# A nanobody against a HicB-like antitoxin domain

Let's begin with a methionine, the very first residue of our target chain. It belongs to a site where hydrophobic side chains mix with loop backbone and acidic residues. The target is a bacterial protein containing a HicB-like antitoxin domain, and our binder is a 118-residue nanobody.

Here is the target: MSVAYYIVLNHEDPGFETFVNGKAIAHALEDLDALCEQEGLPKLESFLGQSLEELAELLDEEIDIPEDEDPGPQWFEPTEGLALVDALIAALQKQPGVLNAAEFPTTEDVLEDLTEYKSVLTAAEKIGAKWHLSLDL

And here is the starting binder: QVQLQESGGGLVQAGGSLRLSCTTSGFTGSILTLSWFRQAPGEEREFVGRIYVPRNAARYADSVKGRFTISRDNAKNTFYLQMNSLKTEDTAVYYCAAFDISRLAEYWGQGTQVTVSS

Computed backbone of the complex, before any changes:
Amino acid sequence: MSVAYYIVLNHEDPGFETFVNGKAIAHALEDLDALCEQEGLPKLESFLGQSLEELAELLDEEIDIPEDEDPGPQWFEPTEGLALVDALIAALQKQPGVLNAAEFPTTEDVLEDLTEYKSVLTAAEKIGAKWHLSLDL
Amino acid sequence: QVQLQESGGGLVQAGGSLRLSCTTSGFTGSILTLSWFRQAPGEEREFVGRIYVPRNAARYADSVKGRFTISRDNAKNTFYLQMNSLKTEDTAVYYCAAFDISRLAEYWGQGTQVTVSS
Repeated sequence: MSVAYYIVLNHEDPGFETFVNGKAIAHALEDLDALCEQEGLPKLESFLGQSLEELAELLDEEIDIPEDEDPGPQWFEPTEGLALVDALIAALQKQPGVLNAAEFPTTEDVLEDLTEYKSVLTAAEKIGAKWHLSLDL
Repeated sequence: QVQLQESGGGLVQAGGSLRLSCTTSGFTGSILTLSWFRQAPGEEREFVGRIYVPRNAARYADSVKGRFTISRDNAKNTFYLQMNSLKTEDTAVYYCAAFDISRLAEYWGQGTQVTVSS
């Protein structure tokens, strides 16, 4: 299985491409979380906004989650995401050796994913959309 | 290396409280769920509760809802199961289990015995 973090908007037809790869970020997650802690930044997972029903379904769980006990999707402003993405790009450019992977993901792979995030979030801000990260397994 | 270690089990009187701990290592930012299960002798393993870590939200089996609470302390890499208003039916070995996103695998602790006497 290949893990990816992708972007979901609260706008079904935003008028621009919303696809992001998200695999390099997912594979580098432990290193990125350590970098976030070092830099005093929120972790990428803090933007995960899938409902509990969606997370349970993703994990093929047997537990029913009553609608009144599921807070539903959590939405964020693009500016919150852009702040983190810009900070991570800057930190990785300053410390390109912080990633521990032998082959994948390289710093360049992670920067490419972050640049895709930045493009989508910038466009989302222009149309007043909100967003969250979603986990794909 | 991913490891889970339960602690805090013991003997407690009915109506009492107990807090179990699940200390994790090798799971920095990669845990999707942390779950508690229990198994009494001769019985099948029973779901107790699960926290969905990225959402910081937990769900519980009906048999323990309102009495048990899952929490975490990130500074100590530890999850807790607070058990209140304990009943003799809660007597079991309690296990924690965690799903590691990066390794796409579920890991289990060795279990800790809880005995509730009347």

Numbering runs sequentially along each chain, without an antibody scheme. All the structures and effects you'll meet are computed, and none is measured by experiment. Each mutant is made from, and compared with, the current lead, meaning the best design so far.

## CDR1 and the target's leucines

We start with L32W in CDR1, where the leucine rests against target L59 and L135. The predicted verdict on binding: worsened. The tryptophan keeps target L135 and reaches L48, L55 and L58, but leaves L59. Its bulky ring probably fits this patch less comfortably, and we keep the leucine.

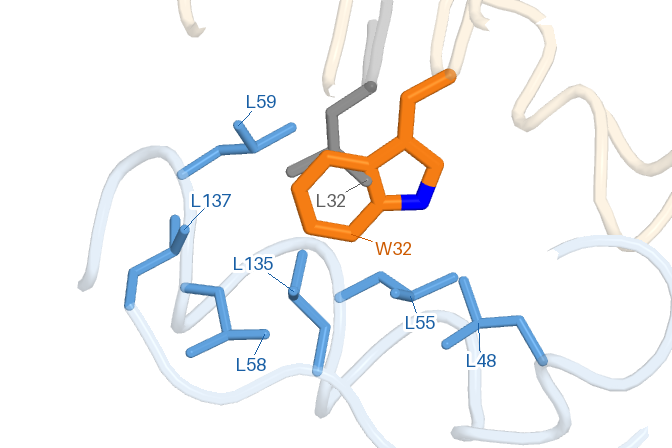
Binder L32W, with the old side chain gray, the new one orange, and target residues including L55, L59 and L135 blue. Each close-up shows one of several predicted models, with close polar atoms joined by dashes; the text counts only contacts that most of the models share.

## CDR2 and the target's loops

Next come R55K and R59Q, both in CDR2. Binder R55 hydrogen-bonds to the backbone of target G49, Q50 and G72 and lies against G49, L52 and Q74, while binder R59 touches target I65. Once both are in place, the binder is predicted to bind more loosely.

The lysine loses the bond to target G49, while the glutamine touches target I63 and I65. A single amino group may not span what arginine's guanidinium does, though either substitution could be responsible. We keep neither.

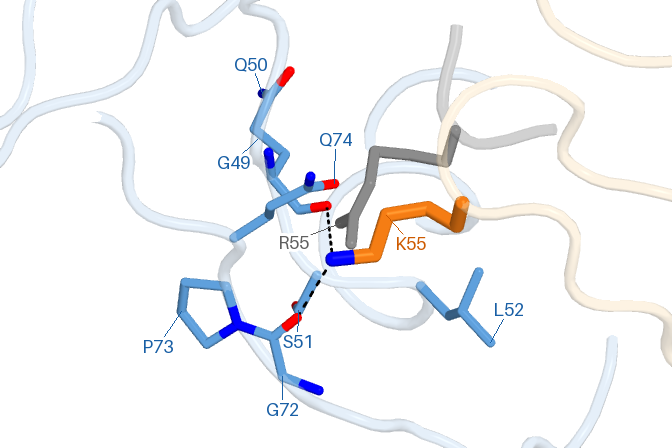
Binder R55K beside target G49, Q50, L52 and G72.

Now take Y52L, also in CDR2. The tyrosine leans on target L52 and L55 and hydrogen-bonds to E61. Here, predicted binding gets far worse. The mutant cannot be placed reliably on the target, so we have no new contacts to inspect. Losing both ring and hydroxyl is a plausible cause, and the tyrosine stays.

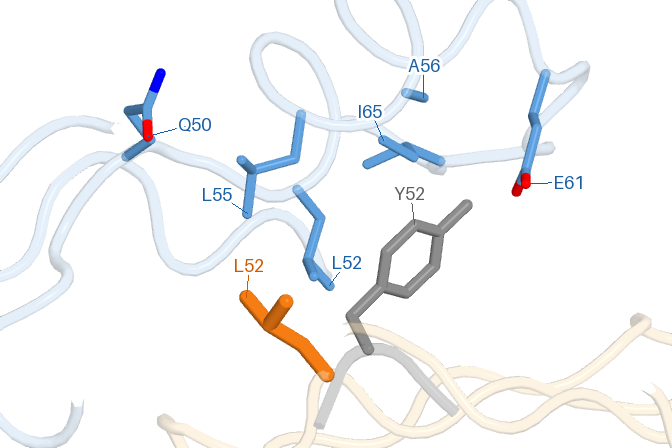
Binder Y52L with target L52, L55 and E61.

Consider T28N with R55L. In CDR1, T28 only grazes target E30 and D33, while binder R55 holds the target's loop backbone. Should the binder carry both, its affinity is expected to fall sharply.

The asparagine's backbone bonds to target K43. The leucine meets target L52 and L55, but its side chain cannot hydrogen-bond. Binder L32 also loses target L59, and binder A57 loses target L52. I suspect the missing arginine, though this pair cannot prove it. The starting design remains the current lead.

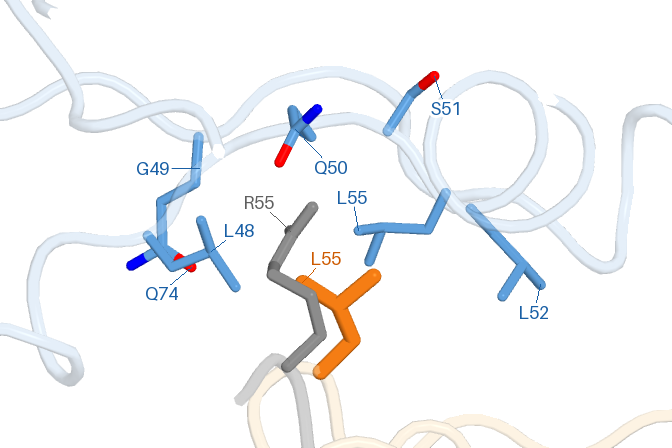
Binder R55L near target G49, Q50, L52 and L55.

## CDR3 and the target's strands

I101V shortens a CDR3 side chain that sits against target L135, a strand residue. In the modelled complex, this mutant binds more favorably than the current lead, and replaces it. The valine keeps target L135 and adds V3, while binder R55 gains target L48. Perhaps trimming one carbon lets the loop settle more snugly.

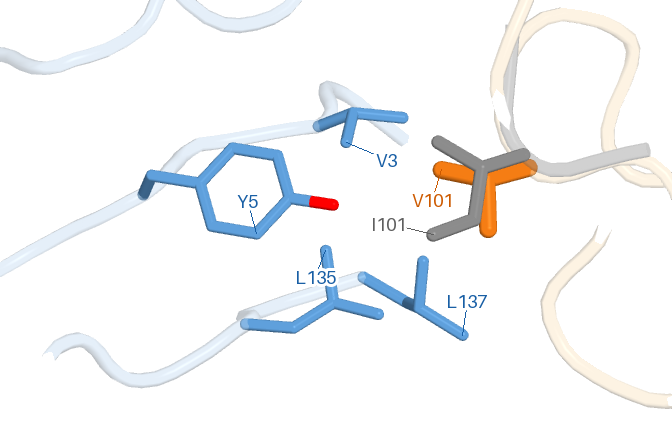
Binder I101V with target V3, Y5, L135 and L137.

## CDR1 and the acidic edge

Back in CDR1, S30N replaces a serine that merely brushes target L29, D33 and E45. Following this substitution, the binder is predicted to bind about as strongly as before. The asparagine touches and hydrogen-bonds to target E45, and binder F99 picks up target L137. The new bond may only repay the cost of displacing water. The current lead stands.

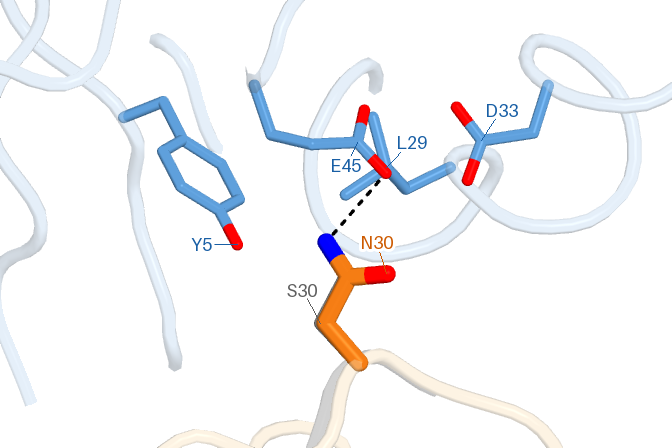
Binder S30N facing target L29, D33 and E45.

What about S30P, at that same lightly engaged serine? The computed verdict on binding: essentially steady. Proline rests on target L29, and the position apparently tolerates its rigid ring without profiting from it. We continue with serine.

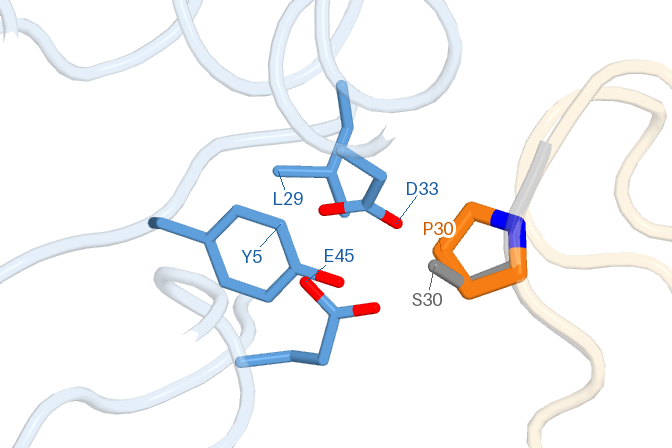
Binder S30P facing target L29, D33 and E45.

## Across the three CDRs

Now we combine G29S and R59I. In CDR1, the glycine scarcely reaches target E30, and in the current lead the arginine lies along target I63 and I65. Once these substitutions are made, the binder is predicted to bind more tightly, and both carry forward.

The serine hydrogen-bonds to target D33 and E45, and the isoleucine touches target I65. Binder Y52 trades contact with target E61 for A56. A hydroxyl beside acids and a hydrocarbon beside isoleucine both make chemical sense, but we cannot divide the credit.

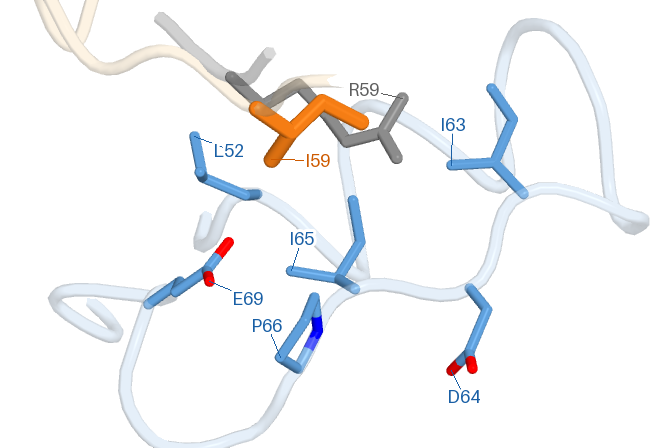
Binder R59I alongside target I63 and I65.

Next is R55S with L104I. Binder R55 still bonds to the target's loop backbone, and L104, in CDR3, covers target M1, our opening methionine, and V3. When it comes to this pair, predicted binding gets much worse, so the current lead stays.

The serine only skims target L52 and Q74, and the isoleucine touches target V3 and L137. Binder L32 gains target L55, while binder Y52 loses target A56. Serine is probably too short to bridge the loops, although its effect isn't isolated.

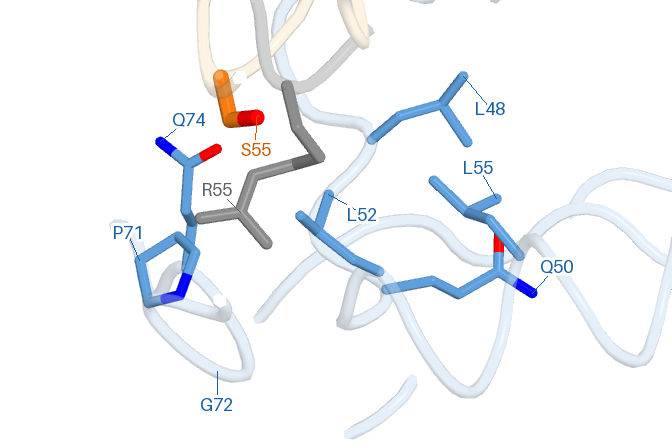
Binder R55S near target Q50, L52, G72 and Q74.

R55F and I59Y put aromatic rings in place of the backbone-binding arginine and the isoleucine on target I65. Should the binder carry these, its computed affinity falls steeply. No trustworthy arrangement of the complex emerges, so contacts cannot tell us why. Lost hydrogen bonds or added bulk might be responsible, and we keep neither substitution.

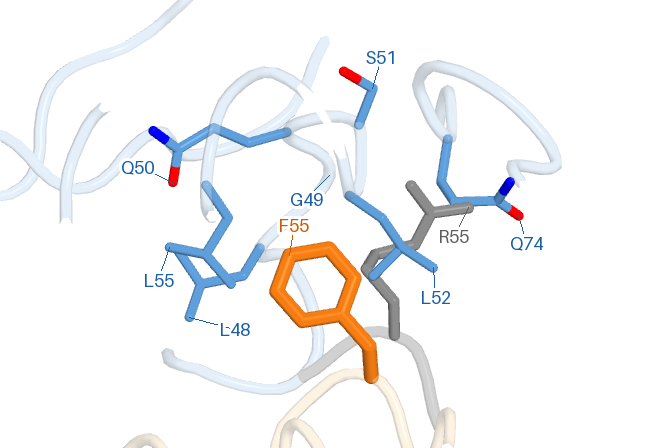
Binder R55F with target G49, Q50, L52 and Q74.

S29Y enlarges the CDR1 serine that bonds to target D33 and E45. In the modelled complex, this mutant binds about as favorably as the current lead. The tyrosine lies against target D33 and K43 and hydrogen-bonds to E37. That looks like an even trade, and the serine stays.

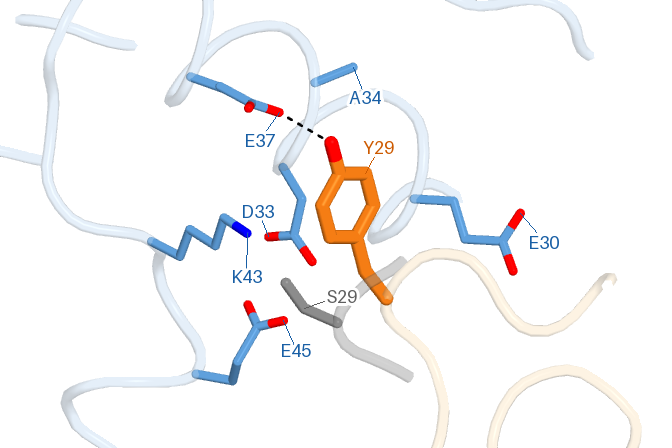
Binder S29Y among target D33, E37, K43 and E45.

Now S30N and L104I appear together. Binder S30 has only a glancing contact with target E30, and binder L104 sits on target M1 and V3. Following both substitutions, the binder is predicted to bind more strongly, and this becomes the current lead.

The asparagine hydrogen-bonds to target E30, the isoleucine retains target M1 and V3, and binder F99 gains target L137. Remember that S30N alone was neutral in an earlier lead, where it bonded to target E45. Its new partner may matter, or isoleucine's branching, or both.

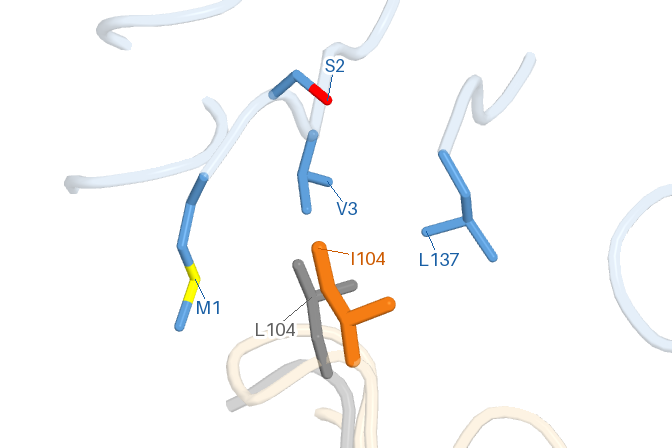
Binder L104I beside target M1, V3 and L137.

## CDR2 and its neighboring loops

Y52S and I59V shrink two CDR2 side chains. The tyrosine now contacts target L52, L55, A56 and I65, and the isoleucine also touches target I65. The predicted verdict on binding: greatly worsened. The binder's placement is too uncertain to read contacts from. Removing so much hydrophobic surface probably undermines the fit, and we keep the current lead.

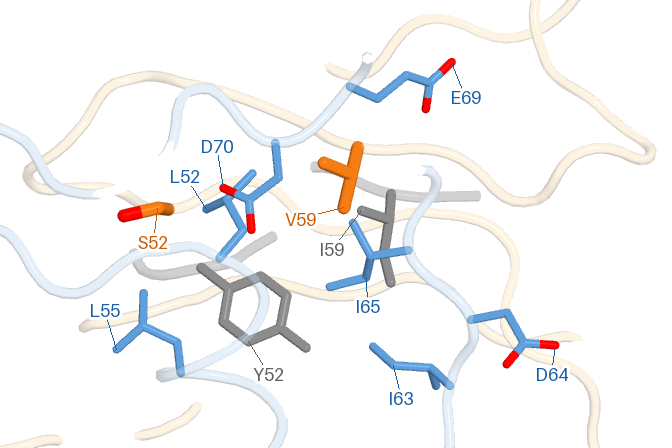
Binder I59V and Y52S with target L52, L55, I63 and I65.

Then we have R55N with S102R. Binder R55 bridges the backbone of target G49, Q50 and G72, while S102, in CDR3, hardly meets target M1 and E30. Once both are introduced, the binder is expected to bind far more loosely.

The asparagine loses those backbone bonds and just brushes target Q50, S51, L52 and L55. The new arginine only grazes target V3, H27 and E30, so it seems to offer little compensation. Neither carries forward.

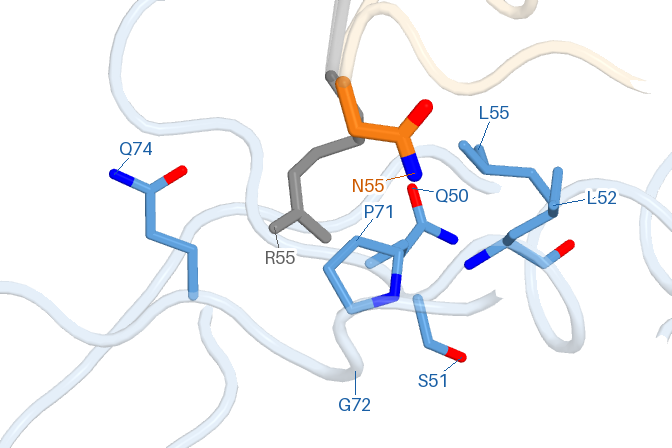
Binder R55N near target Q50, S51, L52 and G72.

N30S and I59R restore two starting residues, replacing the asparagine bonded to target E30 and the isoleucine against target I65. With this pair, modelled binding gets far worse, and we keep neither.

The serine gives up the hydrogen bond. The arginine forms a salt bridge with target E61 and touches I63 and I65, but binder Y52 loses target I65. The salt bridge apparently cannot make up for those losses, though we can't say which substitution costs more.

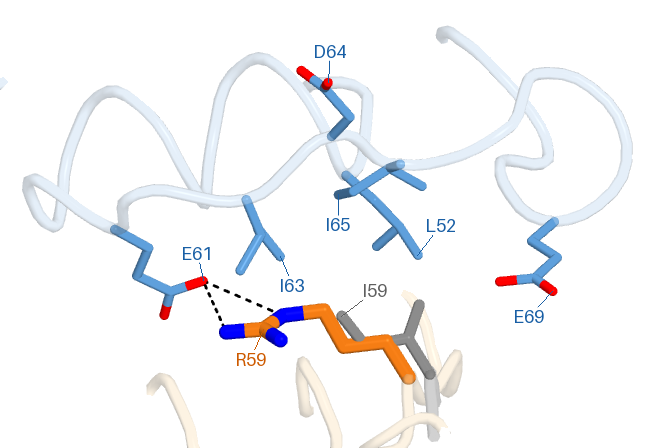
Binder I59R beside target E61, I63 and I65.

## The whole interface

Our best design carries G29S, S30N, R59I, I101V and L104I. It is predicted to bind far better than the starting design, with a confidently modelled interface.

Here is its sequence: QVQLQESGGGLVQAGGSLRLSCTTSGFTSNILTLSWFRQAPGEEREFVGRIYVPRNAAIYADSVKGRFTISRDNAKNTFYLQMNSLKTEDTAVYYCAAFDVSRIAEYWGQGTQVTVSS

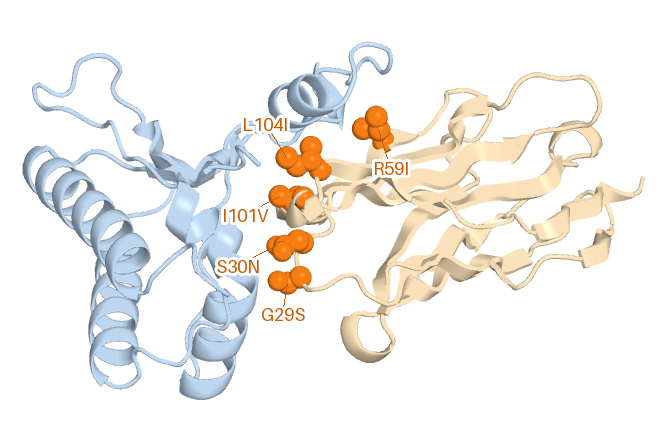
The final complex, with the target pale blue, the binder pale orange, and side chains that differ from the start as orange spheres.

So what does this target want? In CDR2, the predictions favor arginine at 55 to hydrogen-bond to the target's loop backbone, and tyrosine at 52 to cover target L52, L55, A56 and I65. Every mutant replacing either fares worse, although position 55 never changes alone.

Around them, the predictions favor modest aliphatic side chains on the binder: leucine at 32 and valine at 101 against target L135, isoleucine at 59 against target I65, and isoleucine at 104 against target M1 and V3. Small hydrogen-bond donors at binder positions 29 and 30 suit target D33 and E30, though both positions tolerate alternatives. The gains at 29, 30, 59 and 104 all come from paired substitutions.

The predictions argue against tryptophan at 32, against shrinking the tyrosine at 52, and against giving up arginine's backbone bonds at 55, even when a mutant offers new contacts in return.